# Tuning a nanobody against ribosomal protein bL25

The target is large ribosomal subunit protein bL25 from Pseudomonadota.

Target sequence: MLTINATVRKEQGKGASRRLRVANRFPAIVYGGNEEPIAIDLDHNEVINQEHKSEFYADFVNLVIDGKATKVKVKAVQRHEYKPKITHIDFLRA

Starting nanobody, numbered sequentially: EVQLVESGGGLVKPGGSLRLSCAASGRIDRTKLEAWFRQAPGKEREFVSAIDADGDTLYADSVKGRFTISRDNAKNSLYLQMNSLRAEDTAVYYCAAYVIVDEDGEQFRAWYWGQGTLVTVSS

The predicted pose of the binder on its target:
Amino acid sequence: MLTINATVRKEQGKGASRRLRVANRFPAIVYGGNEEPIAIDLDHNEVINQEHKSEFYADFVNLVIDGKATKVKVKAVQRHEYKPKITHIDFLRA
Amino acid sequence: EVQLVESGGGLVKPGGSLRLSCAASGRIDRTKLEAWFRQAPGKEREFVSAIDADGDTLYADSVKGRFTISRDNAKNSLYLQMNSLRAEDTAVYYCAAYVIVDEDGEQFRAWYWGQGTLVTVSS
Repeated sequence: MLTINATVRKEQGKGASRRLRVANRFPAIVYGGNEEPIAIDLDHNEVINQEHKSEFYADFVNLVIDGKATKVKVKAVQRHEYKPKITHIDFLRA
Repeated sequence: EVQLVESGGGLVKPGGSLRLSCAASGRIDRTKLEAWFRQAPGKEREFVSAIDADGDTLYADSVKGRFTISRDNAKNSLYLQMNSLRAEDTAVYYCAAYVIVDEDGEQFRAWYWGQGTLVTVSS
């Protein structure tokens, strides 16, 4: 089971999204498991390095959000139209 | 700017039913996730139900089997059918949407919240 670190997003909007991109991070959402959806952000390099492994899509991922682990599945990945960049991920709690 | 407006709240006796509606307006590129939350007096806001872009639904254990979330894409509206209401369901109900917004040629993701509609379940 792959492990990916994440941070709870505290800011949203156009400016916050630009700051994430400058820091080479991208937003994601975690929902399911009858718990509140949470908005997070992830380090792009960390995720891309893990994405090449077959487990990333075929198995559950251990998502560590501000130090607290949660088991999730990758539900959807959105990508930049013409750059090799992920723009958003939907995670579904196990 | 994105706006969410809830309606359909009111006073109902235990065992009764209500249907809440949430109308969305403004510049929305795409909706990714829509949800209902509630907050009873003196308590923290709690999750009630959600529906995602694929139509998959989620329910808190406390409402499962009694509440049904649905969406009408033609009317850009979210609904919550509440049956078999109990006193503990008394709360202000909020709709929320996680959407893609396009401003000045830039896209970003943001949560938007309505102002709430009061549901009171009392004898």

All structures and binding outcomes here are computational predictions, and none has been measured.

## CDR2 and the target's Tyr31

The first step, Leu58Tyr in the binder's CDR2, is predicted to be strongly affinity-enhancing. Leucine rests against the target's Tyr31 and Gly32, and tyrosine keeps both while reaching target Leu92. The ring's broader surface seems to outweigh losses elsewhere, including a salt bridge from binder Arg45 to target Glu36. This variant becomes the current lead.

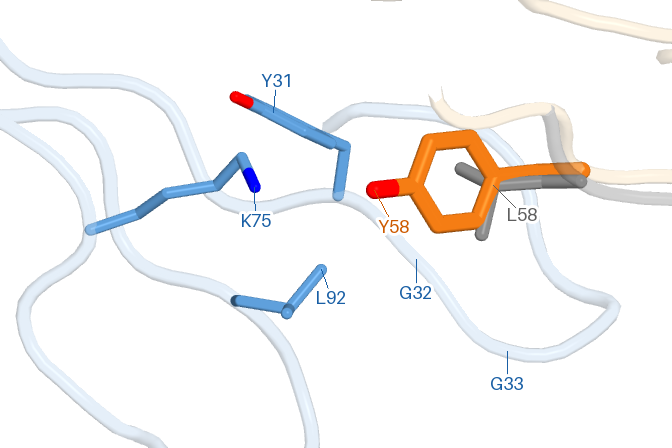
Leu58Tyr beside Tyr31, Gly32 and Leu92, with the old side chain gray, the new one orange and target residues blue. Throughout, dashed lines are the polar contacts of just the one model drawn; the text follows the consensus of the predictions, so the two can differ.

## CDR3 and its neighboring loops

Trp111Tyr, in CDR3, probably impairs binding severely. Tryptophan lies against the target's Ile29 and Pro37 while its backbone hydrogen-bonds to Gln12. The variant cannot be placed reliably, so we can only infer that a smaller ring covers this nonpolar patch poorly. Trp111 stays.

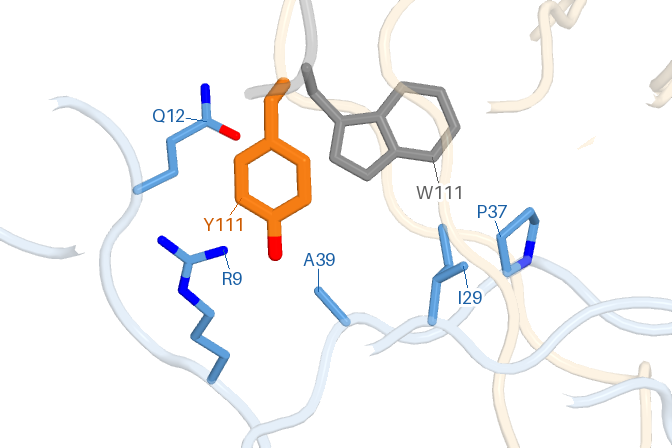
Trp111Tyr laid onto the current lead's pose, near target Gln12, Ile29 and Pro37.

Together, Lys32Ser, Asp56Val and Tyr98His lower predicted binding sharply. In the current lead, Lys32 only grazes the target, Asp56 pairs with target Lys75, and Tyr98 touches target Ile29 and hydrogen-bonds to His88. Losing the charge pair or the tyrosine could hurt, but without a trustworthy pose or separate tests the cause stays open. None is kept.

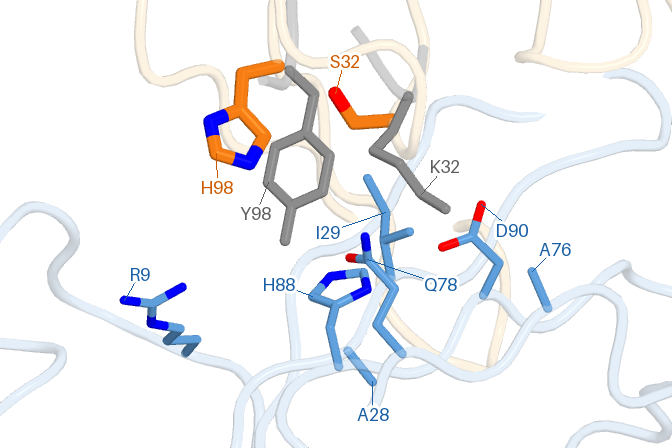
Tyr98His and Lys32Ser laid onto the current lead's pose, near target Ile29, Gln78, His88 and Asp90.

Combining Phe108Asp, Arg109Thr and Trp111Ser probably makes a worse binder. Asp108 trades contact with the target's Gly13 and Lys14 for polar bonds to Arg9 and Ser17, and Thr109 hydrogen-bonds to target His88. Ser111, however, gives up the Ile29 and Pro37 patch. The new bonds apparently fall short of replacing the lost contacts, and the current lead stands.

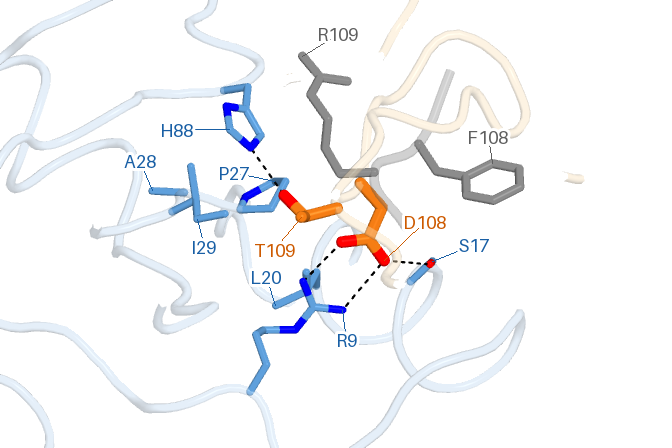
Arg109Thr and Phe108Asp with target Arg9, Ser17 and His88.

## Around the target's Tyr31 and Lys75

Tyr58Val is computed to be strongly affinity-reducing. Valine still meets the target's Tyr31 and Gly32 but, like the starting leucine, misses Leu92. Being hydrophobic seems insufficient without the reach of a ring, so Tyr58 stays.

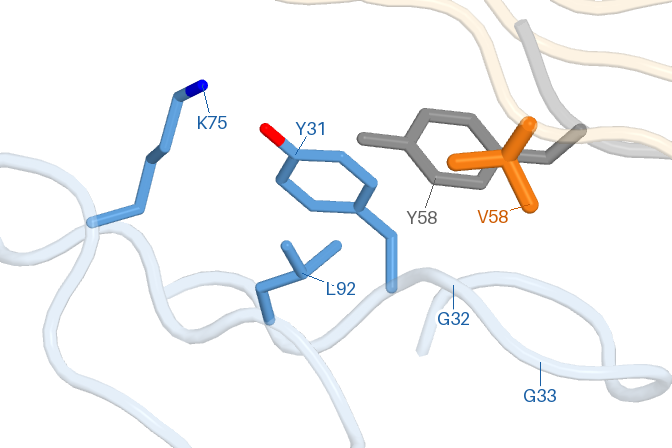
Tyr58Val with target Tyr31, Gly32 and Leu92.

## The Ile29 and Pro37 patch

Trp111Asn probably weakens binding a great deal and is dropped. As with tyrosine, no dependable complex emerges. A small polar amide is presumably a poor substitute for the broad indole ring that covers the target's Ile29 and Pro37.

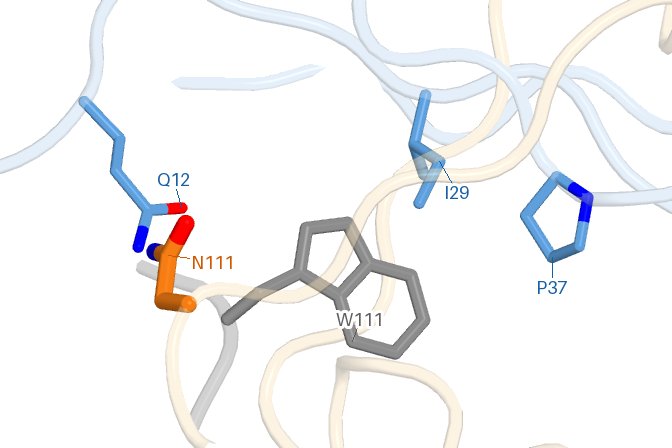
Trp111Asn laid onto the current lead's pose, near target Gln12, Ile29 and Pro37.

## Charged side chains across the loops

In CDR2, Asp52Leu lowers predicted binding. Leucine preserves contact with the target's Tyr31 but cannot form aspartate's salt bridge to Lys75. That charge appears useful even though binder Asp54 and Asp56 engage the same lysine, and Asp52 is retained.

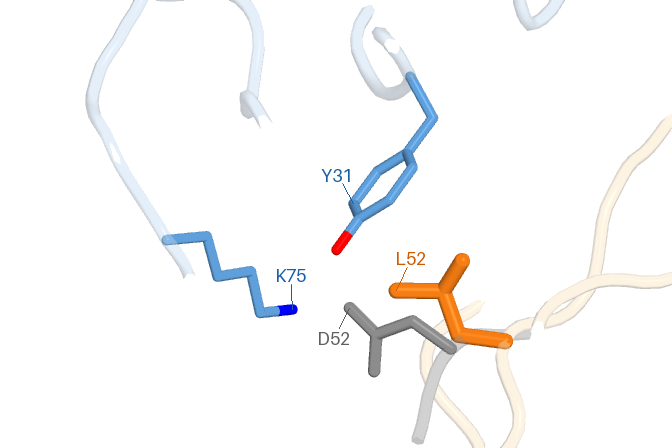
Asp52Leu with target Tyr31 and Lys75.

Arg109Tyr, in CDR3, probably gives a better binder. Arginine touches the target's His88 and hydrogen-bonds to Gln78. Tyrosine gives up that bond, keeps His88, and adds contact with Pro27 and a backbone hydrogen bond to target Arg9. A flat ring may suit the proline and histidine surfaces better than a flexible, charged chain. This is now the current lead.

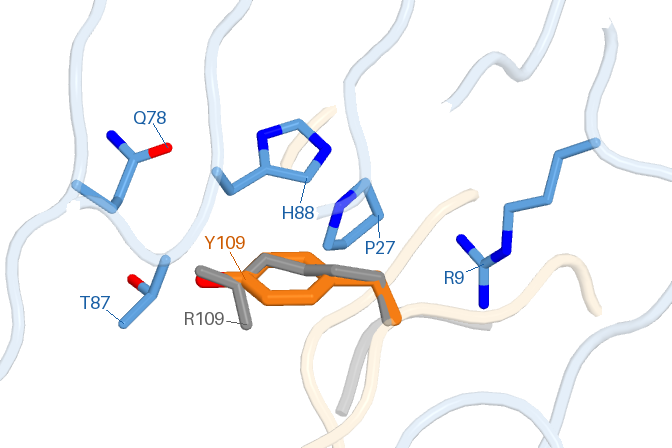
Arg109Tyr with target Arg9, Pro27, Gln78 and His88.

Lys32Ala, in CDR1, is predicted to be affinity-neutral. In the current lead the lysine forms a salt bridge with target Asp90, which alanine scarcely reaches. Such a bridge can be worth little when water solvates the separated charges about as well. The edit is not carried forward.

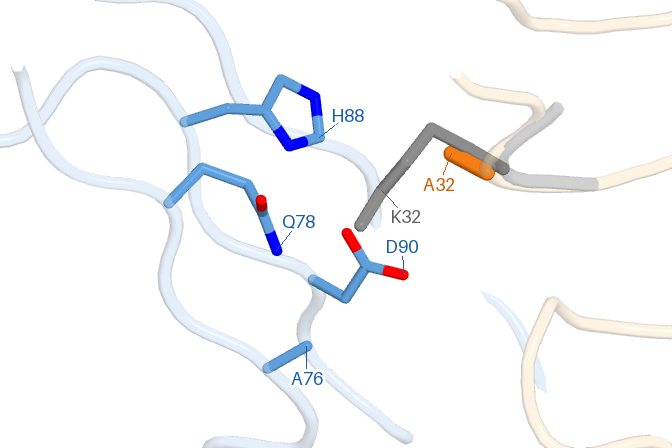
Lys32Ala with target Gln78, His88 and Asp90.

## The binder's aromatic contacts

Tyr58Gln, Tyr98Phe and Phe108Tyr together probably impair binding severely. Gln58 hydrogen-bonds to the backbone of the target's Gly32, Gly33 and Glu35 but leaves Tyr31 and Leu92. Phe98 keeps target Ile29 and loses His88, while Tyr108 preserves the old contacts. The losses at 58 and 98 are plausible causes, though this step cannot separate them. The set is discarded.

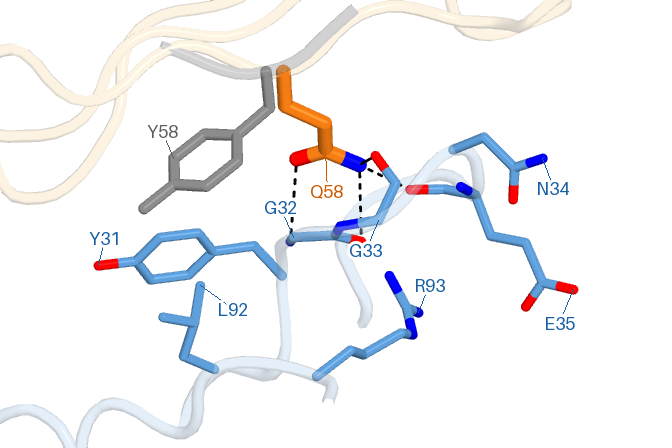
Tyr58Gln with target Tyr31, Gly32, Gly33, Glu35 and Leu92.

On its own, Phe108His keeps modelled binding about steady. Histidine lies against the target's Gly13 and Lys14 as phenylalanine does, suggesting that this loop accepts a smaller, more polar ring. The current lead is unchanged.

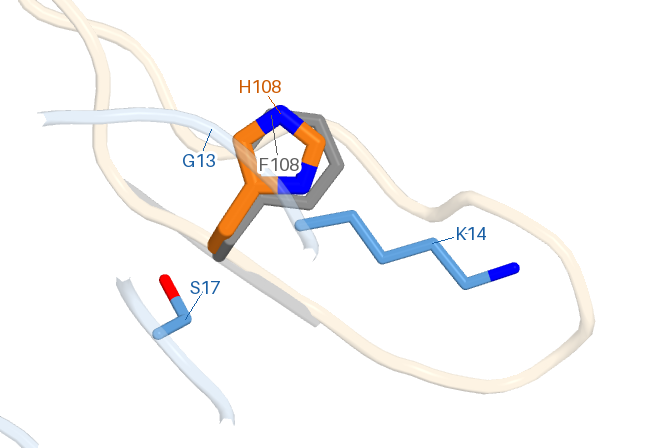
Phe108His with target Gly13, Lys14 and Ser17.

## The rim of the interface

The variant with Lys32Val, Tyr59Arg and Ile100Leu is probably a better binder, and it becomes the current lead. Val32 loses the bridge to target Asp90, position 59 still only brushes target Gly33 and Asn34, and position 100 has no lasting contact before or after. Elsewhere, binder Arg30 gains target Gln78 while Trp111 loses target Ile29. These contacts do not explain the gain, and no single edit can take the credit.

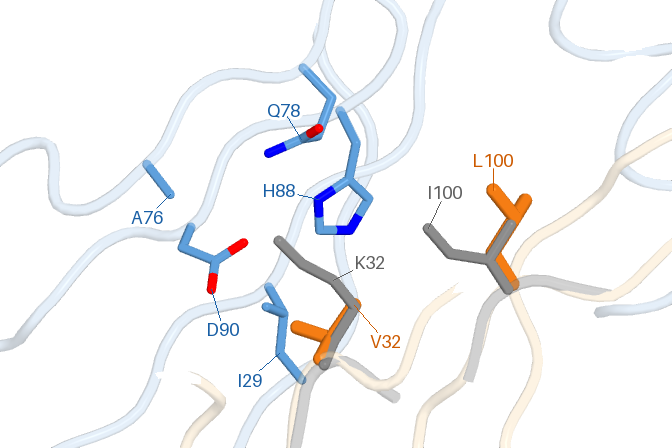
Lys32Val and Ile100Leu with target Ile29, Gln78, His88 and Asp90.

## CDR3 along the target's helix

The combination of Glu106Trp, Phe108His and Trp111Ser is predicted to be strongly affinity-reducing and is set aside. Trp106 touches the target's Arg21, His80, Lys85 and Thr87 but forfeits salt bridges to Arg18 and Arg21. His108 sits against target Lys14 and Ser17, and Ser111 bonds to target Gln12 but loses Pro37. Since Phe108His was tolerated alone, suspicion falls on the other two edits.

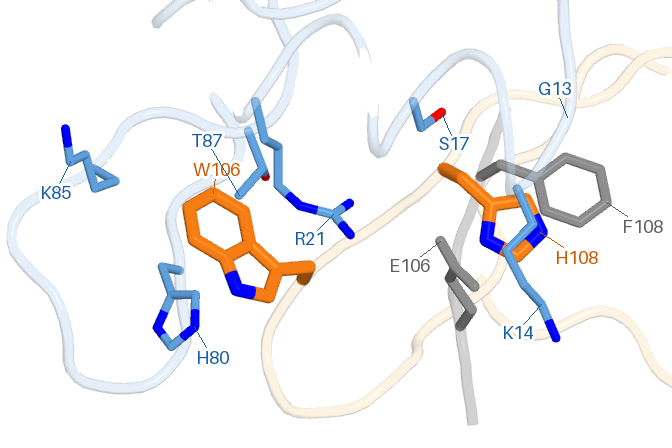
Glu106Trp and Phe108His near target Lys14, Arg21 and His80, with the old binder laid onto the new pose.

## CDR2 beside the target's Leu92

Tyr58Phe probably makes little difference to binding. Phenylalanine keeps the contacts with target Tyr31, Gly32 and Leu92, which suggests that the ring matters more than the hydroxyl. The current lead keeps tyrosine.

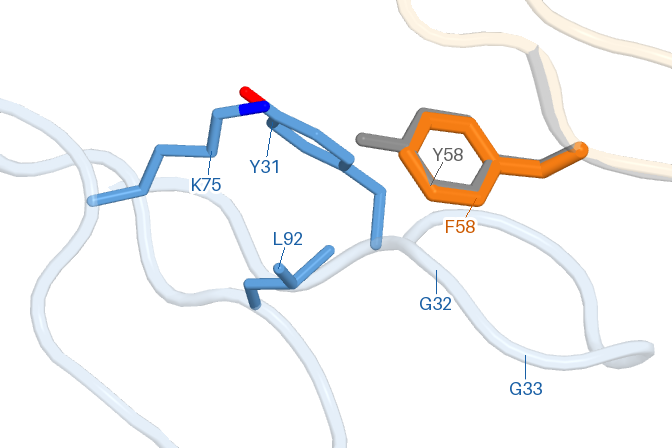
Tyr58Phe with target Tyr31, Gly32 and Leu92.

## Around the target's Gly13

Here Leu33Val, Phe108Thr and Ala110Asn leave predicted binding about level. Val33 withdraws from the target's Tyr31 and Pro37, while Thr108 and Asn110 hydrogen-bond to the backbone of target Gly13, and Thr108 also bonds to Ser17. Gains and losses may cancel, or each may be small. None is adopted.

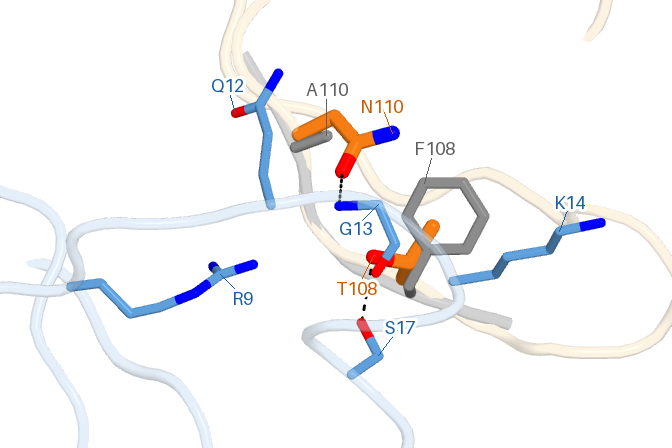
Phe108Thr and Ala110Asn with target Gln12, Gly13 and Ser17.

Phe108Trp is probably a neutral change. The larger ring meets the same target residues, Gly13 and Lys14, while binder Glu103 replaces Asp104 as that lysine's salt-bridge partner. Extra bulk seems to find nothing more to hold, and Phe108 stays.

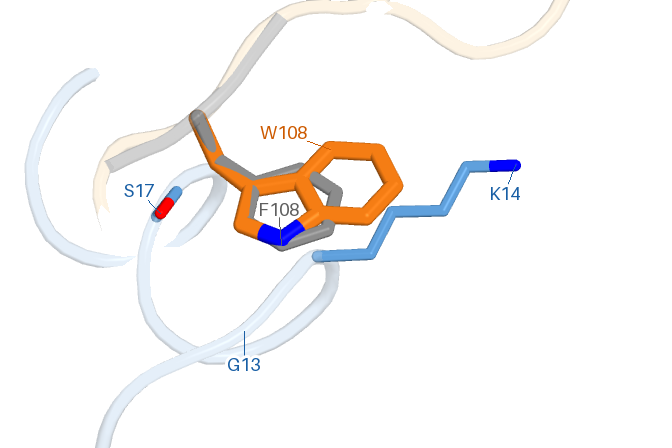
Phe108Trp with target Gly13, Lys14 and Ser17.

## What bL25 wants from a binder

The best design in the series carries Lys32Val, Leu58Tyr, Tyr59Arg, Ile100Leu and Arg109Tyr, and is predicted to bind far better than the start.

Final sequence: EVQLVESGGGLVKPGGSLRLSCAASGRIDRTVLEAWFRQAPGKEREFVSAIDADGDTYRADSVKGRFTISRDNAKNSLYLQMNSLRAEDTAVYYCAAYVLVDEDGEQFYAWYWGQGTLVTVSS

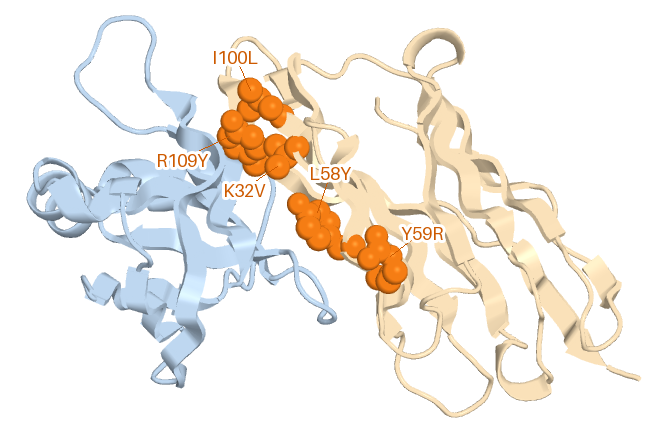
The final complex, with the target pale blue, the binder pale orange and side chains that differ from the start as orange spheres.

The predictions favor well-placed aromatic rings: tyrosine or phenylalanine at binder position 58 to span the target's Tyr31 and Leu92, tyrosine at 109 against Pro27 and His88, and tryptophan at 111 beside Pro37. Binder Tyr98 also looks worth keeping, though it changes only alongside other edits.

They also favor acids facing the target's basic residues. The clearest case is binder Asp52 opposite Lys75, with less direct support for Asp56 at the same lysine and Glu106 opposite Arg18 and Arg21.

Binder position 108 accepts several different rings, and position 32 does not need its charge. The edits to avoid, by these predictions, are removing the ring at 58, shrinking Trp111 and replacing Asp52 with a nonpolar residue. In the variants tried, new hydrogen bonds do not rescue a design that loses the ring at 58 or 111.